The surface this binder covers is mostly β-strand, edged by loops and a little helix, and it mixes charged side chains with aliphatic and aromatic ones. It belongs to a DUF3301 domain-containing protein from Marinomonas, of which our sequence may be a single domain.

Target sequence: MYISLSDICIALGLASILYAWWANIRAREYALSYVKKHCQSLDLQLLDDTVAGTKWRISWKNGQFGVIRQYDFEFTSNGIARYPGNVIMTPSRKMDIWLSPHQI

The 89-residue minibinder starts as: DYEDIQIEAIIGRIKQNKKLKEKIKNAKKNGKSKEEIKEIVKKAAENSPGTYGFLAKFVDDDDDDILTIVDMSIENATDQLKKLLKKKA

In silico complex, binder last:
């Protein structure tokens, strides 16, 4: 029975892609929930009920691998004007949300 | 003129974050302790509480990712500035 080095590399690559995909889905859901709640607490509306993952960075903390993620979104105060916002989420799920200056 | 107000606010955000980044980099280069770096961030938050309040949370939680977060904030603000300038031009 023969298993080549390329077969092992392909299997590891596929597993890594599936894990990364799953991790990104989970992270986006977490960020979306936070952004929606934050906007609602300020009487703002998150447009399209979505956030877009735009940037990420690798974090090494105490020998543990993690990913710091950034999501962009748009919100409105009056239903007419669109204002940009973003959130940066750490592997520990701490959120840094920024909302651009907006009109009431 | 609302876009002009947004552009000015974003430029201010970039300037403040770059200043903080350089202070933290210089502190690490000079071998300052984590406690001294925490004081630098807290001082920045006192001078601009709306801008740096979130960074103080990371410092208090012993997070080593503060430079990475500042870099991401600068990149995001720069991207938003570019979008607004293209839209206005």
């Amino acid at each position: 029975m023969y298993i080549s080095l390329s077969d092992i590399c392909i299997a590891l690559g596929l597993a890594s892609i599936l894990y990364a995909w799953w991790a990104n889905i989970r992270a986006r859901e977490y960020a979306l929930s936070y952004v929606k709640k934050h906007c609602q607490s300020l009487d703002l509306q998150l447009l399209d009920d979505t956030v877009a993952g735009t940037k990420w960075r690798i974090s090494w903390k105490n020998g543990q691998f993690g990913v710091i993620r950034q999501y962009d979104f748009e919100f409105t105060s009056n239903g007419i004007a669109r204002y940009p916002g973003n959130v940066i989420m750490t592997p520990s799920r701490k959120m840094d949300i920024w909302l651009s200056p907006h009109q009431i | 003129d609302y876009e002009d107000i947004q552009i000015e606010a974003i430029i201010g955000r970039i300037k403040q974050n770059k200043k903080l980044k350089e202070k933290i980099k210089n502190a690490k280069k000079n071998g300052k302790s984590k406690e001294e770096i925490k004081e630098i961030v807290k001082k920045a938050a006192e001078n601009s509480p709306g801008t740096y309040g979130f960074l103080a949370k990371f410092v208090d939680d012993d997070d080593d990712d503060i430079l990475t977060i500042v870099d991401m904030s600068i990149e995001n603000a720069t991207d938003q500035l570019k979008k607004l300038l293209k839209k206005k031009a």

Every structure here, and every gain or loss in binding, comes from computation and has not been checked by experiment. Each step adds binder mutations to the running best and is compared with it.

Step 1, p.Phe54Ser/p.Asp63Glu, is predicted to be beneficial. The starting design has no reliable placement on the target, so there are no old contacts to compare. Now the binder's loop residue Ser54 hydrogen-bonds to target Asp96 and the backbone of Ile97, while Glu63 makes no lasting contact. A small hydroxyl group plausibly suits an exposed strand backbone, though neither mutation is tested alone. Both are carried forward.

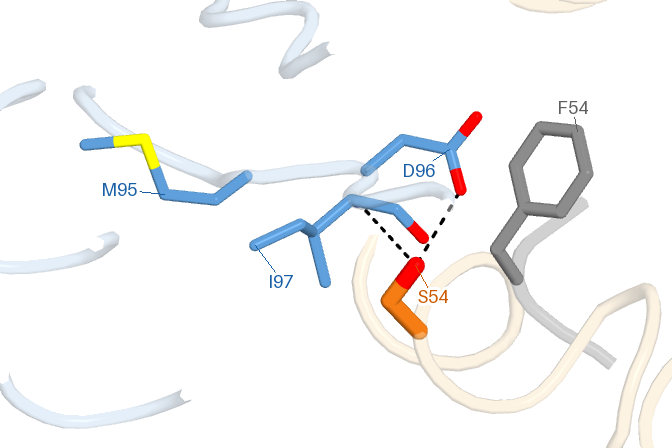
The p.Phe54Ser site with target Met95, Asp96 and Ile97, showing the old side chain in gray, the new one in orange and target residues in blue. Here and below, any dashes link polar atoms that lie close in one sampled model; the discussion ignores those that don't recur across predictions.

Step 2, p.Thr51Gln/p.Phe58Leu/p.Asn76His, gives a better predicted binder. At position 76, in the binder's helix 4, asparagine reached only target Asn86; histidine packs against Asn86 and Trp98 and hydrogen-bonds to Asp72. Its ring offers both a flat face and polar nitrogens, which may suit this mixed patch. Leu58, in helix 3, retains phenylalanine's contacts with target Thr90, Lys94 and Asp96 but loses Met95, and Gln51 only grazes Asp96. All three stay.

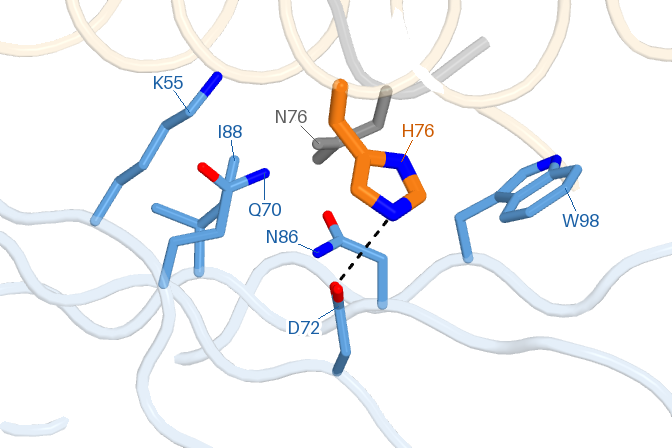
The p.Asn76His site among target Lys55, Gln70, Asp72, Asn86, Ile88 and Trp98.

In step 3, p.Gln6Leu/p.Gly50Pro/p.Lys57Asp is predicted to be beneficial. The contacts explain little: Leu6, like glutamine, only skims the target near Pro84 and Ser100, Pro50 has no steady partner, and binder Ser54 loses its hydrogen bonds. Asp57 brushes target Lys94, so removing a like charge may help, and binder His76 gains a hydrogen bond to Asn86. This becomes the running best.

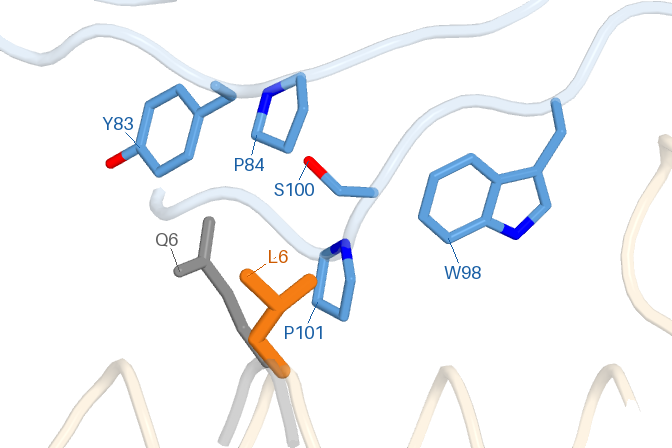
The p.Gln6Leu site beside target Tyr83, Pro84, Trp98, Ser100 and Pro101.

Step 4, p.Glu8Ala/p.Gln16Met/p.Ala77His, yields a poorer predicted binder. Binder positions 8 and 16 lie off the interface before and after. His77 reaches target Trp98, which alanine did not, but binder Asp61 loses its salt bridge to Lys94 and Asp62 its hydrogen bond to Thr90. The new contact may not repay those losses, and the running best stands.

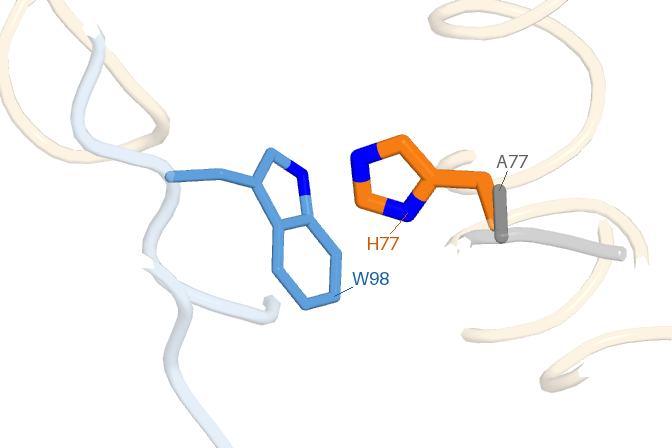
The p.Ala77His site next to target Trp98.

For step 5, p.Ile10Leu/p.Thr68Ile/p.Ala77His, the predicted effect is deleterious. Binder Leu10 rests on target Trp98 more fully than isoleucine did, and His77 joins it. The binder's new Ile68 adds target Ser59 to threonine's contacts with Arg57 and Ile68. However, binder Asp61 and Asp62 lose their salt bridges to target Lys94 and Lys61. More packing need not mean a better design, and the set is dropped.

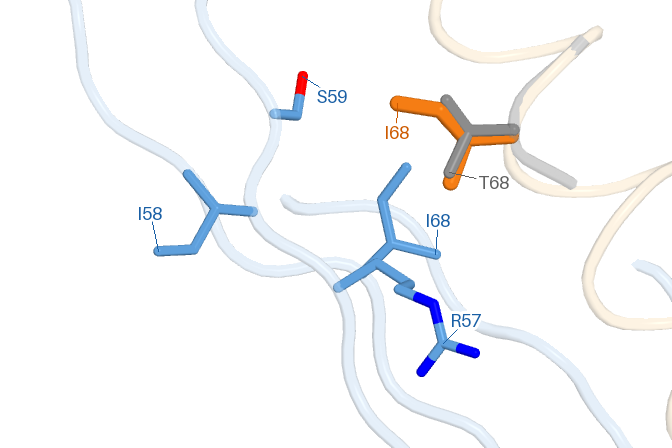
The p.Thr68Ile site facing target Arg57, Ile58, Ser59 and Ile68.

Step 6, p.Ser48Ile/p.Thr68Ile/p.Ala77His, is predicted to be neutral. Binder position 48 has no steady contact either way, position 68 keeps its partners, and His77 again meets target Trp98. The same two salt bridges go, while binder Tyr52 and Ser54 gain backbone hydrogen bonds to target Leu99 and Ile97, perhaps in compensation. Since step 5 shares two of these mutations, its decline cannot simply be blamed on that pair. Nothing is kept.

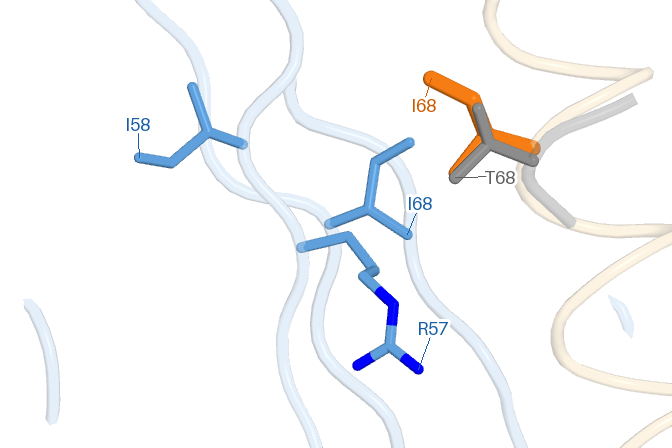
The p.Thr68Ile site with target Arg57, Ile58 and Ile68.

With p.Ile5Glu/p.Asp61Ala/p.Ala77His, step 7 also leaves predicted binding about unchanged. Binder Glu5 lies against target Pro101 as isoleucine did. Ala61 trades a salt bridge with target Lys94 for simple packing, and binder Ile10 and His77 settle on Trp98. That salt bridge appears dispensable in this setting. The running best remains that of step 3.

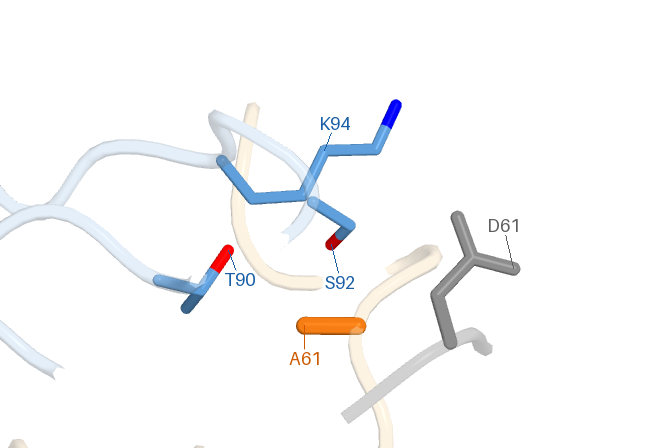
The p.Asp61Ala site near target Thr90, Ser92 and Lys94.

Step 8, p.Met72Val/p.Ser73Asn/p.His76Val, is predicted to be deleterious. All three sit on the binder's helix 4. Met72 stretched across target Lys55, Arg57, Ile68, Gln70 and Ile88, and the shorter valine misses Lys55 and Gln70. Val76 cannot make histidine's hydrogen bonds to target Asp72 and Asn86, whereas Asn73 preserves serine's bond to Asp96. Lost reach and polarity are likely costs, and valine is also a weak helix former. The set is discarded.

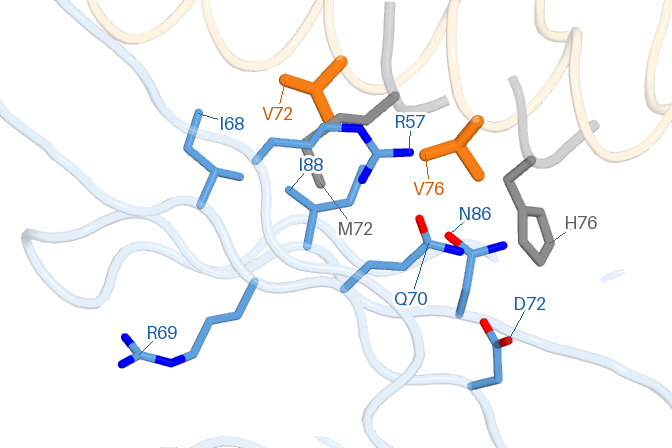
The p.Met72Val/p.His76Val sites over target Arg57, Ile68, Arg69, Gln70, Asp72, Asn86 and Ile88.

A poorer predicted binder results from step 9, p.Ile10Ala/p.Glu75Asp. Binder Ala10 loses even isoleucine's light touch on target Trp98. Glu75 formed salt bridges with both target Lys55 and Arg57, but aspartate, one methylene shorter, holds only Arg57. Length may matter here as well as charge. Neither mutation is kept.

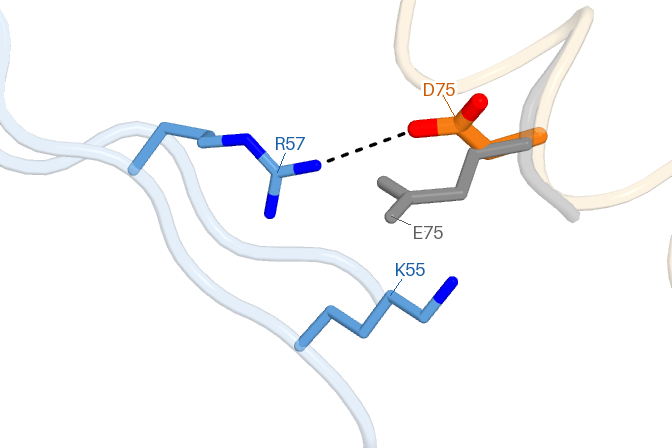
The p.Glu75Asp site opposite target Lys55 and Arg57.

Step 10, p.Ala9Pro/p.Leu58Phe/p.Asp61Glu, is predicted to be deleterious. Locally the contacts look richer: binder Phe58 spreads beyond target Lys94 to Thr90, Met95 and Asp96, and Glu61 pairs with both target Lys61 and Lys94. Pro9 touches target Pro101 as alanine did, but proline lacks a backbone NH and may distort helix 1; binder Ile5 does lose its contact with Pro101. The running best is unchanged.

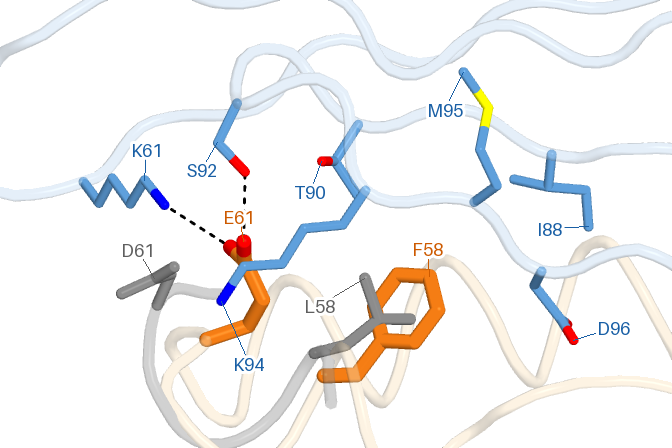
The p.Leu58Phe/p.Asp61Glu sites with target Lys61, Ile88, Thr90, Ser92, Lys94, Met95 and Asp96.

Step 11, p.Leu55Lys/p.Asp61Ala/p.Thr68Ile, produces a better predicted binder. In the binder's loop, Leu55 merely packed against target Asp96; lysine keeps that packing and adds a salt bridge. Binder Ala61 again rests on Lys94, binder Ile68 covers target Arg57, Ser59 and Ile68, and Tyr52 gains a backbone bond to Leu99. The mutations at 61 and 68 have both appeared in neutral steps, making the new charge pair an attractive explanation, although it is not isolated. All three are carried forward.

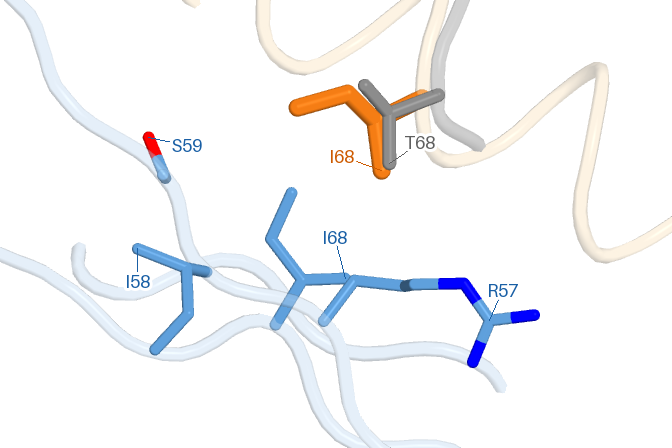
The p.Thr68Ile site against target Arg57, Ile58, Ser59 and Ile68.

In step 12, the prediction for p.Tyr2Lys/p.Leu58Tyr/p.Ile69Ala is deleterious. Binder Tyr2 packed on target Tyr83 and Pro101 and bonded to the latter's backbone, whereas lysine only grazes Gln103. Ala69 largely gives up isoleucine's hold on target Ile88, Thr90 and Asp96. Tyr58 gains a hydrogen bond to Asp96 but leaves Lys94 and Met95. The loss of nonpolar packing is a plausible cause, and the set is dropped.

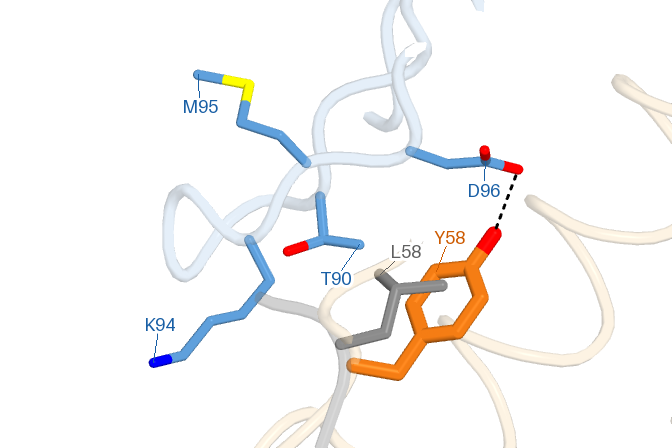
The p.Leu58Tyr site beside target Thr90, Lys94, Met95 and Asp96.

Step 13, p.Asp1Ser/p.Ile24Val/p.Ser73Ala, is predicted to be strongly deleterious. The binder can no longer be placed reliably. Of these positions only Ser73 had a steady contact, a hydrogen bond to target Asp96 that alanine cannot make. That loss is a suspect, but an effect of the other mutations on the binder's fold cannot be excluded. None is kept.

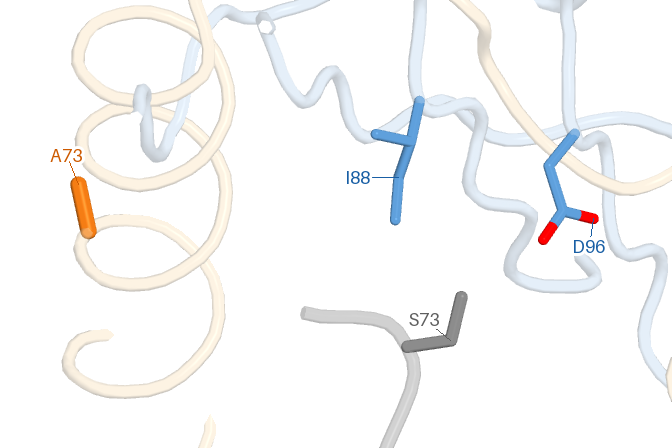
The p.Ser73Ala site with target Ile88 and Asp96, the variant overlaid on the earlier design's pose.

Step 14, p.Ala61Asn/p.Ile69His/p.Glu75Val, gives a much poorer predicted binder. Binder Val75 forfeits both salt bridges to target Lys55 and Arg57. His69 places a polar ring against target Ile68 and Ile88 and loses Asp96, as does the binder's Lys55. Asn61 adds a hydrogen bond to target Ser92, apparently too little to compensate. The running best holds.

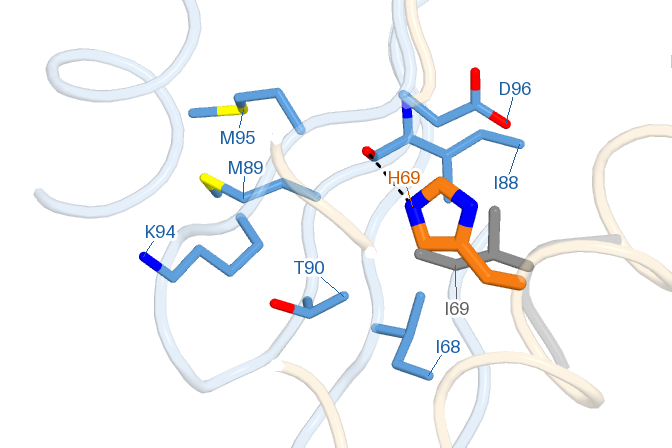
The p.Ile69His site among target Ile68, Ile88, Met89, Thr90, Lys94, Met95 and Asp96.

Predicted binding is essentially unaffected in step 15, p.Ile69Thr/p.Ala77His/p.Gln80Met. Binder Thr69, β-branched like isoleucine, loses target Thr90 but retains Ile88 and Asp96. Met80 packs on Trp98 as glutamine did, joined by His77. Binder Ser73 loses its bond to Asp96 while Arg13 gains a salt bridge there, so that hydrogen bond alone may not explain step 13. The set is not adopted.

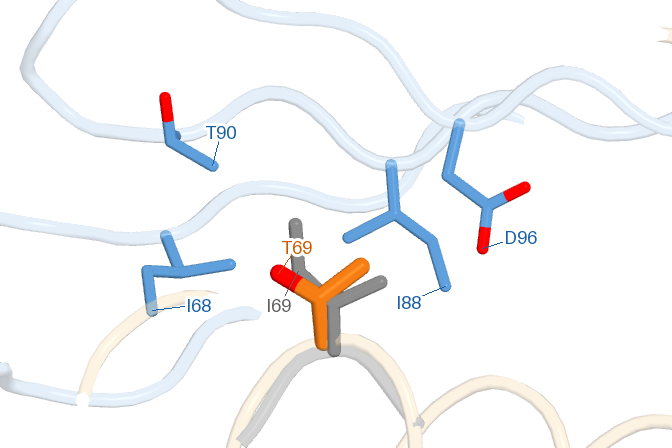
The p.Ile69Thr site facing target Ile68, Ile88, Thr90 and Asp96.

Step 16, p.Tyr2Phe/p.Lys55Arg/p.Asp65Arg, is predicted to be neutral. Binder Phe2 keeps the packing on target Tyr83 and Pro101 without tyrosine's hydrogen bond, and Arg55 preserves the salt bridge to Asp96. Arg65 gives up aspartate's pairing with target Lys61 but still bonds to Ser59 and now packs on Pro91. The ring at 2 and the charge at 55 seem to matter more than the exact residue. The running best stays.

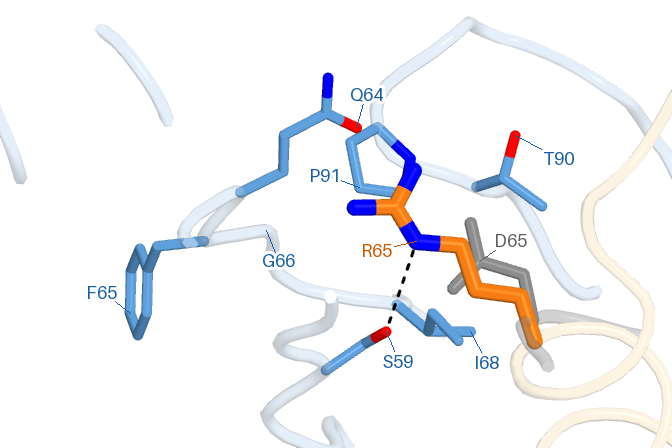
The p.Asp65Arg site with target Ser59, Gln64, Phe65, Gly66, Ile68, Thr90 and Pro91.

Step 17, p.Lys55His/p.Leu58Ile/p.Glu75Ser, makes a poorer predicted binder. Binder Ile58 keeps leucine's partners, but His55 offers target Asp96 only a hydrogen bond, and Ser75 replaces two salt bridges with a hydrogen bond to target Lys55. Neutral polar groups seem to be weak substitutes for these charges, and the set is dropped.

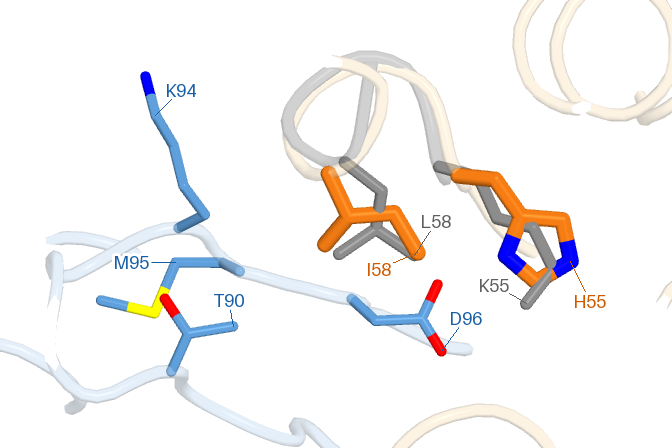
The p.Leu58Ile/p.Lys55His sites near target Thr90, Lys94, Met95 and Asp96.

The best design overall is that of step 11, which accumulates the mutations of steps 1, 2, 3 and 11. It is a far better predicted binder than the start, with a confidently modelled interface.

Final sequence: DYEDILIEAIIGRIKQNKKLKEKIKNAKKNGKSKEEIKEIVKKAAENSPPQYGSKADLVDADEDDILIIVDMSIEHATDQLKKLLKKKA

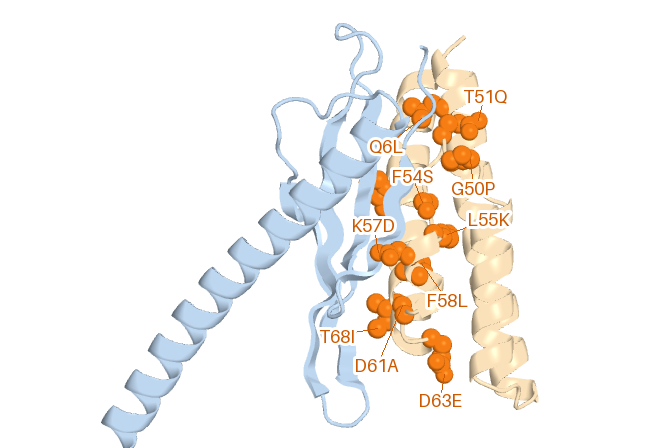
The whole final complex, with the target in pale blue, the binder in pale orange and side chains that differ from the start as orange spheres.

What does this target want? Mutations always came in groups, so each preference is an inference. The predictions favor a helix laid across the target's strands, with binder Ile68, Ile69 and a long Met72 covering the patch around target Ile68 and Ile88; threonine appears tolerable at 69. On that helix they favor Glu75 reaching target Lys55 and Arg57, His76 bonding to Asp72, and a hydrogen-bonding residue at 73 facing Asp96.

They also favor lysine or arginine at binder position 55 against target Asp96, leucine at 58 beside Lys94 and Met95, and a loop whose backbone at 52 and 54 pairs with Leu99 and Ile97. An aromatic ring at binder position 2 suits target Tyr83 and Pro101, while Ile10, Arg13 and Gln80 cover Trp98.

The predictions disfavor sets that shorten or neutralize binder position 75, shrink 72 and 76, put alanine or histidine at 69, or place proline within helix 1. Extra contact is not enough: no step adding His77 against target Trp98, or exchanging Leu58 for an aromatic residue, improves predicted binding.